A minibinder for a mycobacterial nitroreductase/quinone reductase family protein

The surface this binder covers spans several strands, their neighboring loops and two short helical stretches, mixing hydrophobic patches with polar groups. It belongs to a nitroreductase/quinone reductase family protein from a Mycobacterium species, and the binder is a three-helix miniprotein of 65 residues. All structures and binding effects here come from computation, not experiment.

Target sequence: MGPSGAATLEVRGHKSGRIVSFPVVVADYQGERYLVSMLGPKANWVRNLRADNRGVLVRGRREEVTLVEDESDKRAAILRRYLELAPGARPFFTIDRRAPLDDFARIVDQYPVFRVA

Starting binder: GELEEIVEMIEAEMPNPKDDKKKYKKVVKILKKILKKFGVKDEKEIKKIVKKFEKRIEDLDKEYN

A model of the two together, with the target as the first chain:
Amino acid sequence: MGPSGAATLEVRGHKSGRIVSFPVVVADYQGERYLVSMLGPKANWVRNLRADNRGVLVRGRREEVTLVEDESDKRAAILRRYLELAPGARPFFTIDRRAPLDDFARIVDQYPVFRVA
Amino acid sequence: GELEEIVEMIEAEMPNPKDDKKKYKKVVKILKKILKKFGVKDEKEIKKIVKKFEKRIEDLDKEYN
């Protein structure tokens, strides 16, 4: 089982305190793991993580994680890698997974990226 | 399956429709295309899935906000 691919993320609802569970695709890049919001910064799970960055990543085993928003120039490569791994996300991007990194660099602000620590 | 996981990913990503009705409409159009690609072509079934999707987003928004 590689470091990337389908998993389940559990996060705490900011106001409710209840745990919400949903599928994600983990993208590997340069030895780290990343999650991407395919619909942008107003996604409910993004808002919850910005309030409390702890979660549980489930892929066979449960792993308590910290999700740290990445604001670096690595995001372009991470987004491209994410699109390689997440066919279900492709319709929500205007550029193809095979586009040059410069194309991804122009859209990084539309797609929050979190490192799985 | 795969279709269910994609729908759940979209549900978790959606903002409250009240906050961005244009994005909601765009996403519903994409969801319908995805459903058809996976072989869900009956318009009555598609309408039921979209209605359930909308309800689920409203419920999730109450938990997050």
């Amino acid at each position: 089982m590689g470091p990337s691919g389908a998993a389940t993320l559990e996060v705490r609802g900011h106001k409710s305190g209840r745990i919400v569970s949903f599928p994600v695709v983990v993208a590997d890049y340069q030895g780290e793991r990343y999650l991407v919001s395919m619909l942008g910064p107003k996604a409910n799970w993004v808002r919850n993580l910005r309030a409390d960055n702890r979660g549980v990543l489930v892929r066979g085993r449960r792993e308590e994680v910290t999700l740290v928003e990445d604001e670096s120039d690595k995001r372009a490569a991470i987004l491209r890698r994410y699109l390689e791994l997440a066919p279900g996300a492709r319709p929500f991007f205007t550029i193809d997974r095979r586009a040059p990194l410069d194309d991804f660099a122009r859209i990084v602000d539309q797609y929050p990226v979190f490192r799985v620590a | 399956g795969e279709l269910e996981e994609i729908v759940e990913m979209i549900e978790a990503e959606m903002p409250n429709p009240k906050d961005d009705k244009k994005k909601y409409k765009k996403v519903v159009k994409i969801l319908k295309k995805i459903l058809k690609k996976f072989g869900v072509k009956d318009e009555k079934e598609i309408k039921k899935i979209v209605k359930k999707f909308e309800k689920r987003i409203e419920d999730l928004d109450k938990e997050y906000n």

Every substitution is made in the binder. Each mutant is built on and compared with the template, the best design so far.

What does E13L do? Glu13, in helix 1, hydrogen-bonds to the target's Ser37, Trp45 and Met38 backbone, and lies against Leu39. The result is a predicted loss. Leucine touches target Phe22, Met38, Leu39 and Trp45 but makes none of those hydrogen bonds, and may fit poorly among their polar partners.

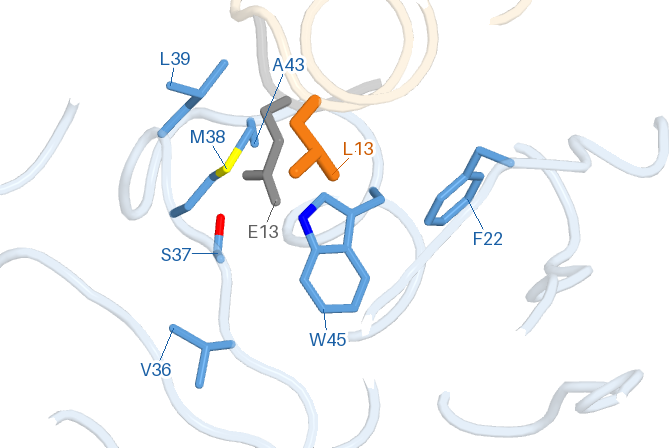
E13L near target Ser37, Met38 and Trp45, with the old side chain gray, the new one orange and target residues blue. Each close-up shows one of several predicted models, with close polar atoms joined by dashes; the discussion ignores those that don't recur across predictions.

What happens with P15D and I34S together? Loop residue Pro15 grazes target Lys42, while Ile34 in helix 2 rests on target Pro91 and Phe92. The model gives a large loss, with no reliable bound arrangement. Serine may give up hydrophobic packing and aspartate may loosen the loop, but their effects cannot be separated.

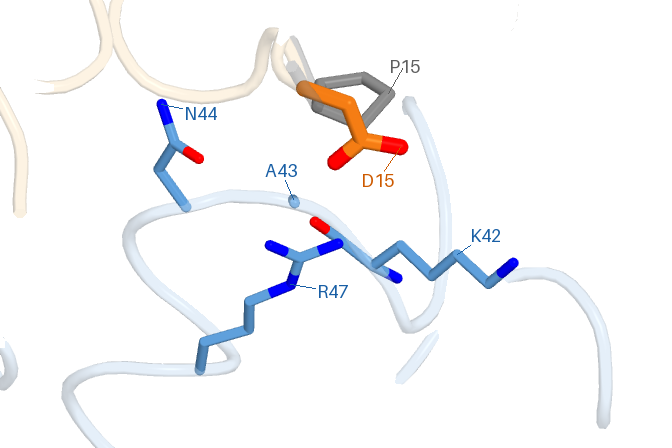
P15D beside target Lys42, Asn44 and Arg47.

How does the pair A12L and M14K fare? Ala12 in helix 1 touches target Phe22, and Met14, in the following loop, touches target Leu39. This mutant is far less likely to bind, by the model, which cannot place it convincingly. Crowding at 12 or a charge beside the leucine could be responsible.

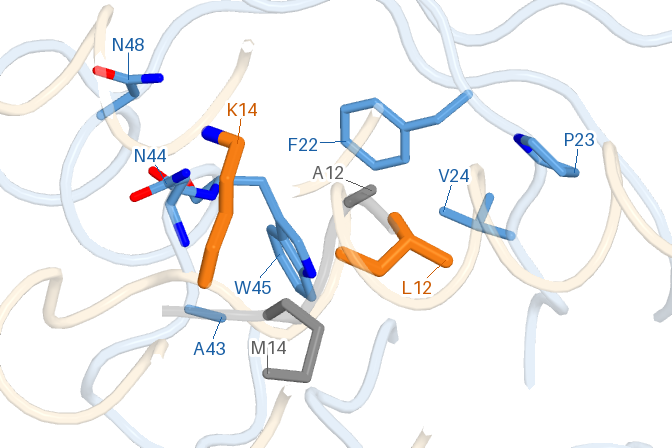
A12L and M14K laid onto the template's pose, near target Phe22, Asn44 and Trp45.

Does I30L matter? Ile30 in helix 2 lies against target Pro91 and Phe92. The swap is computed to be unfavorable. Leucine keeps Phe92 but loses Pro91, suggesting that where the side chain branches affects its fit.

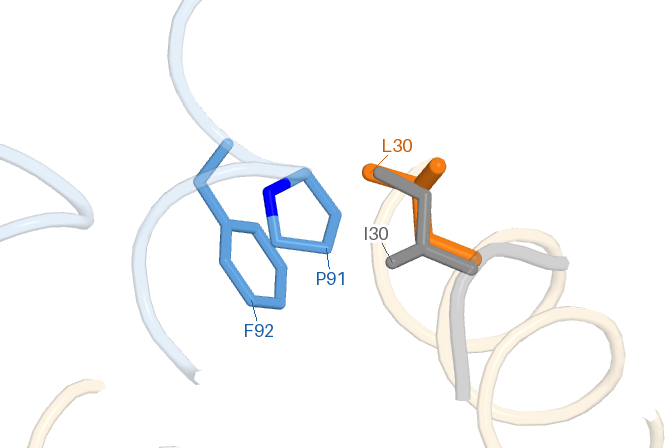
I30L with target Pro91 and Phe92.

What about A12V with V27M? Ala12 meets target Phe22, and Val27 in helix 2 meets target Leu39 and Phe92. A large loss is predicted. Methionine keeps the same partners and valine adds target Trp45 and backbone hydrogen bonds, while binder Ile10 leaves target Met38 and binder Tyr64 leaves target Asn44. Extra bulk at either site may shift the binder.

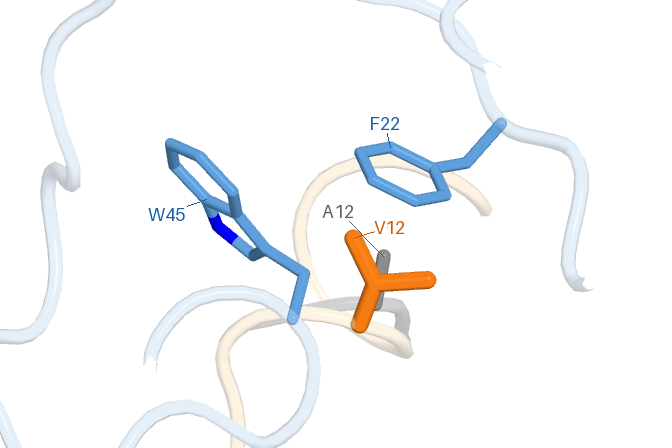
A12V with target Phe22 and Trp45.

What follows from E5D and E54L? Glu5 in helix 1 leans on target Pro23, whereas Glu54 in helix 3 has no lasting target partner. Predicted binding is about the same. The shorter aspartate only brushes Pro23 and Leu54 stays off the interface, so both sites appear peripheral.

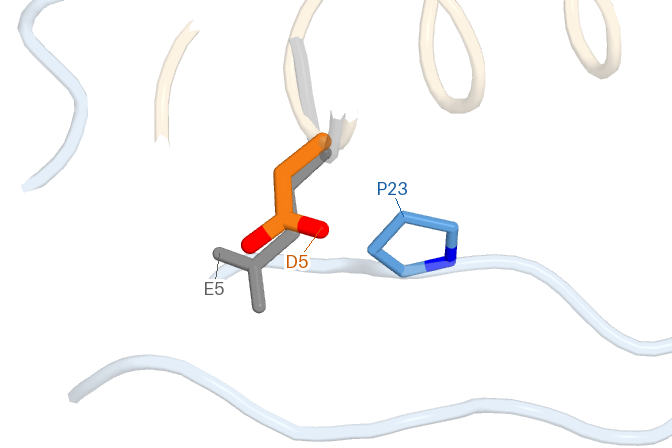
E5D next to target Pro23.

What is the effect of E13A with Y64I? Glu13 makes its hydrogen bonds around target Ser37 and Trp45, and Tyr64 in helix 3 sits against target Asn44 and Asn48. Together they are computed to be strongly unfavorable, and no dependable complex emerges. Trimming two separate contact points may leave too little to hold the binder.

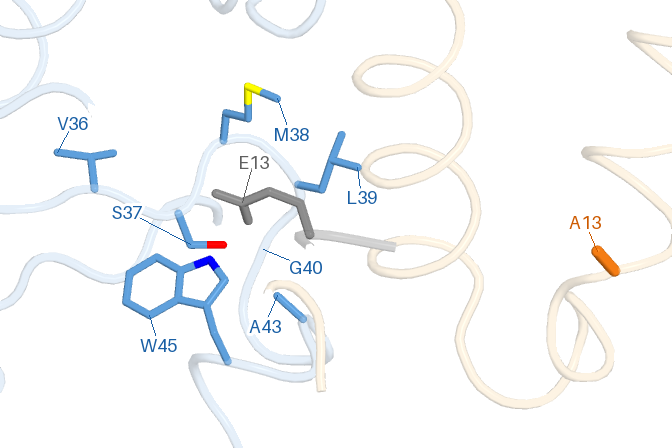
E13A laid onto the template's pose, near target Ser37, Met38 and Trp45.

And Y64I alone, replacing the ring beside target Asn44 and Asn48? The model sees little difference. Isoleucine retains both neighbors and adds a backbone hydrogen bond to target His14, so an aliphatic side chain seems adequate in this template.

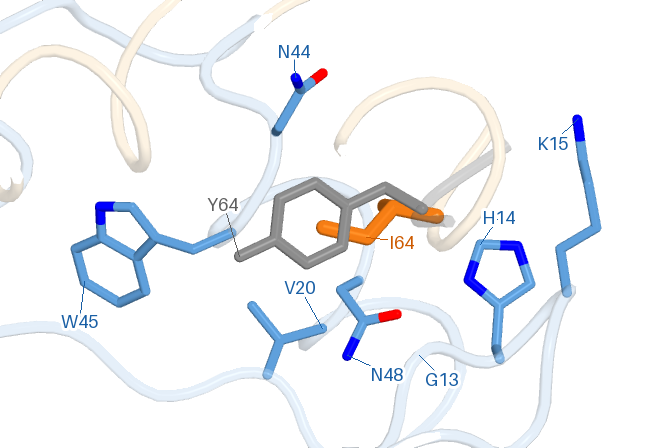
Y64I among target His14, Asn44 and Asn48.

How do D61Y and N65W affect binding? Asp61 in helix 3 forms a salt bridge with target Arg47, and the backbone of terminal Asn65 bonds to target Lys15. The prediction hardly moves. Tyr61 loses the bridge, while Trp65 spreads over target His14, Lys15, Arg47 and Asn48. The changes may offset each other, or neither may matter much.

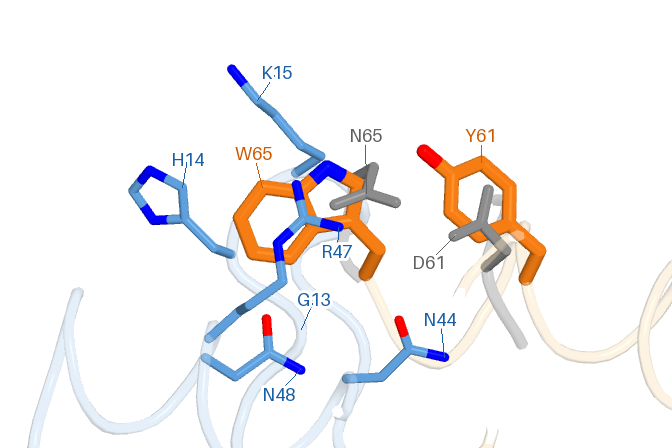
N65W and D61Y near target His14, Lys15, Asn44 and Arg47.

What does E13A do by itself, removing the group that bonds to target Ser37, Met38 and Trp45? It is computed to be roughly neutral. Alanine still touches target Met38 and Leu39. Glutamate's hydrogen bonds are thus dispensable here, and leucine's predicted loss more likely reflects its hydrophobic bulk. E13A and Y64I are tolerated singly but not together, perhaps because each contact point covers for the other.

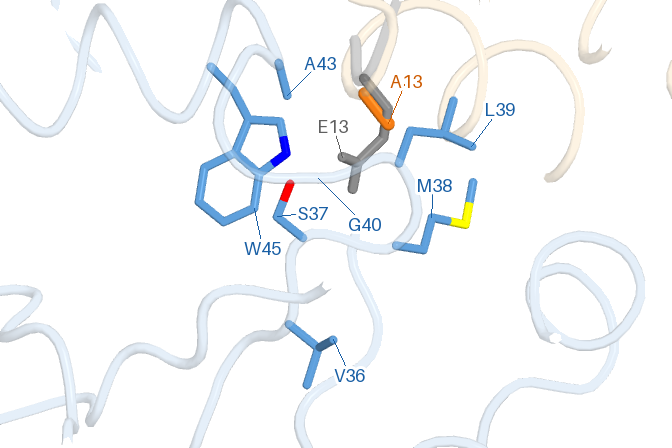
E13A near target Ser37, Met38, Leu39 and Trp45.

What comes of A12G, which removes the methyl group touching target Phe22? This is a predicted gain, and the mutant becomes the template. Glycine only skims target Phe22 and Trp45, while binder Glu13 gains a backbone hydrogen bond with target Asn44 and binder Asp20 reaches target Lys42. Glycine usually destabilizes helices, but near the end of this one it may let the backbone settle against the target.

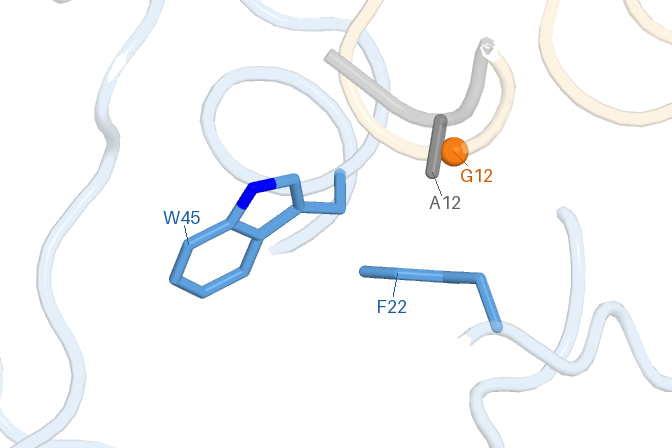
A12G with target Phe22 and Trp45.

How does this template respond to E13T and D20V? Glu13 now bonds to target Ser37 and the backbones of Met38, Leu39 and Asn44, and loop residue Asp20 touches target Lys42. Binding becomes much less likely, by the model, and the binder finds no clear position. Threonine's branching may strain the helix end, or valine may suit the lysine poorly; neither is tested alone.

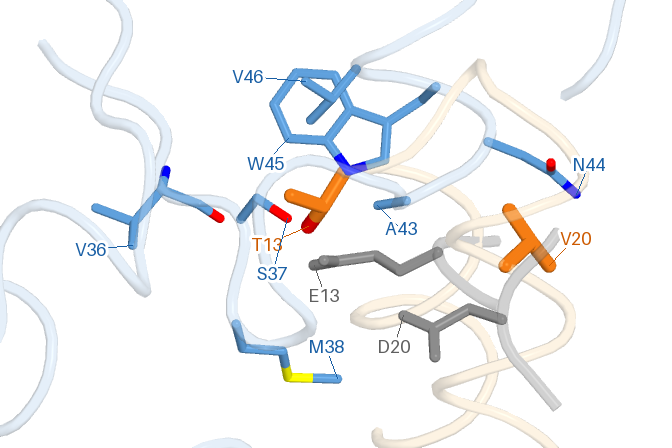
E13T and D20V laid onto the template's pose, near target Ser37, Met38 and Asn44.

What about E13N with Y64F? Glu13 has the same polar partners, and Tyr64 in this template lies against target Val11, Gly13, Val20, Asn44 and Asn48. The pair brings a large predicted gain and is carried forward. Asn13 touches target Met38 and Leu39 and hydrogen-bonds to Trp45, which Phe64 also reaches while keeping tyrosine's neighbors. A compact neutral amide and a ring without a hydroxyl may both be easier to bury, though the credit cannot be divided.

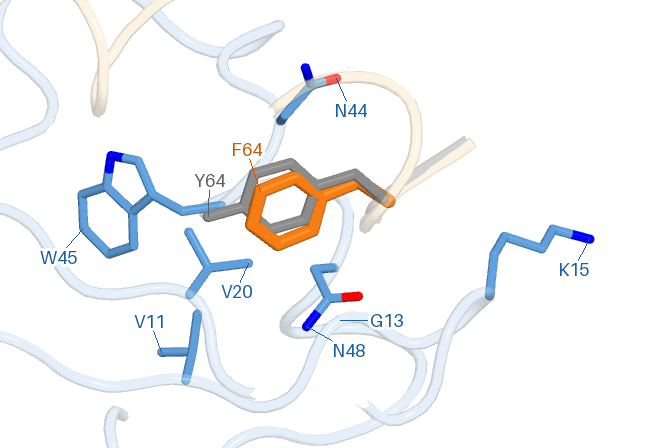
Y64F among target Val11, Val20, Asn44, Trp45 and Asn48.

What do G12W and E63T do together? Gly12 skims target Phe22 and Trp45. Glu63 in helix 3 bonds to target Lys15 and Ser16 and forms a salt bridge with Arg18. They are computed to be very unfavorable. Tryptophan covers target Val20, Phe22 and Pro23, but binder Met9 and Ile10 lose packing, and Thr63 lacks glutamate's polar links. Either substitution could account for the loss.

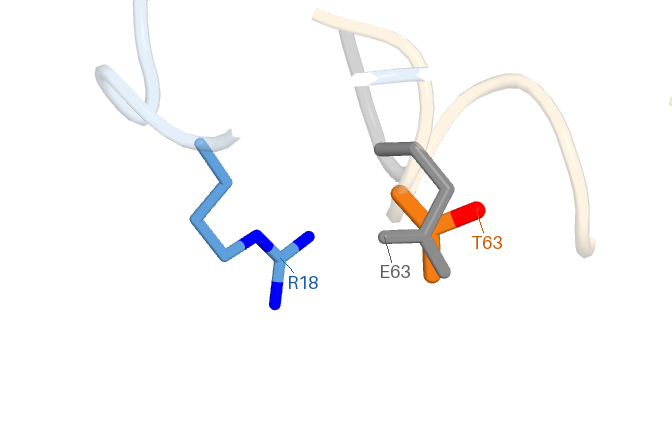
E63T near target Arg18, with the template laid onto the mutant's pose.

Does N16R change things? Loop residue Asn16 hydrogen-bonds to target Asn44 through its backbone. There is no appreciable predicted change. Arginine lands near the like charge of target Arg47, a repulsion that solvent may soften, and binder Asn65 gains a hydrogen bond to that same residue.

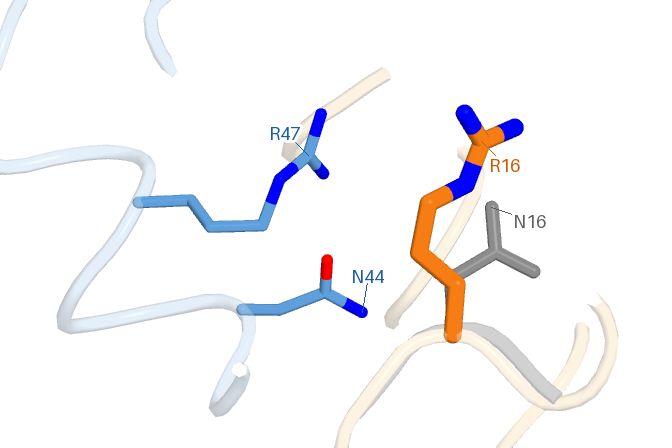
N16R near target Asn44 and Arg47.

What happens with I30T, where isoleucine now touches only target Phe92? By the model, the mutant is about as likely to bind as the template. Threonine contacts both target Pro91 and Phe92. It shares isoleucine's branching next to the backbone, which leucine lacks, so shape may count for more than hydrophobicity, although leucine was tried in an earlier template.

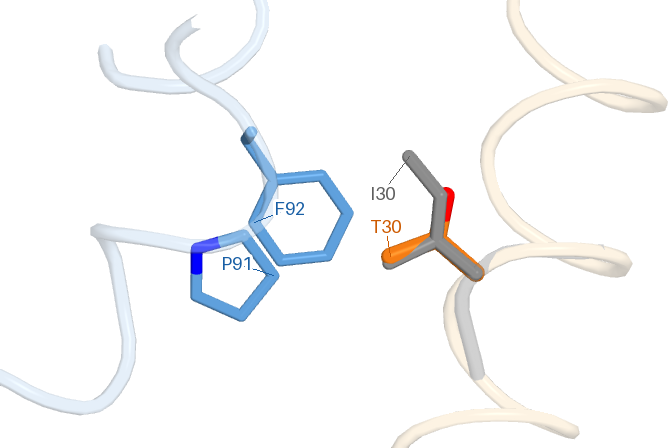
I30T with target Pro91 and Phe92.

And G12F, at the glycine that skims target Phe22 and Trp45? The outcome is a large predicted loss. The ring meets target Val20 and Phe22, but binder Met9 leaves target Gly88 and binder Glu63 packs less against target Arg18. This single substitution suggests that bulk at 12 wedges the partners apart, consistent with the leucine, valine and tryptophan mutants.

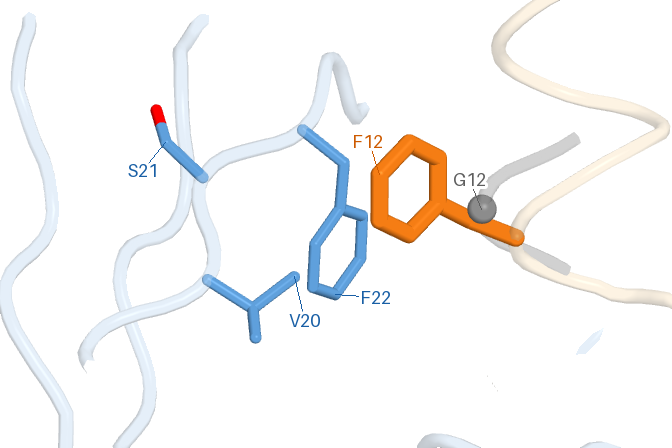
G12F near target Val20, Ser21 and Phe22.

The best design overall carries A12G, E13N and Y64F, and is far more likely to bind than the start, by the model.

Its sequence: GELEEIVEMIEGNMPNPKDDKKKYKKVVKILKKILKKFGVKDEKEIKKIVKKFEKRIEDLDKEFN

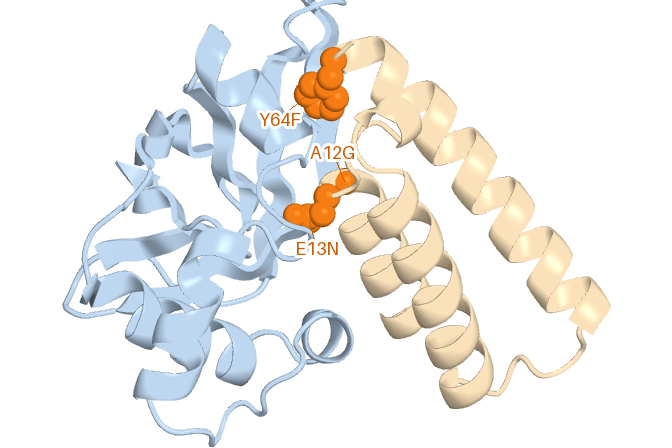
The final complex, with the target pale blue, the binder pale orange and side chains that differ from the start as orange spheres.

Against this target, the predictions favor a close fit around Phe22 and Trp45. That means glycine at binder position 12, and asparagine at 13 together with phenylalanine at 64, which meet target Trp45 with a hydrogen bond and a ring. Hydrophobic binder residues Met9, Ile10, Met14, Val27 and Ile34 cover the target patch around Met38, Leu39, Pro91 and Phe92, and Glu63 pairs with target Ser16 and Arg18, though none of these is tested alone. Position 30 accepts isoleucine or threonine, while 5, 16, 54, 61 and 65 tolerate the changes tried. The predictions disfavor anything larger than alanine at 12, leucine at 13 or 30, and trimming 13 and 64 at once.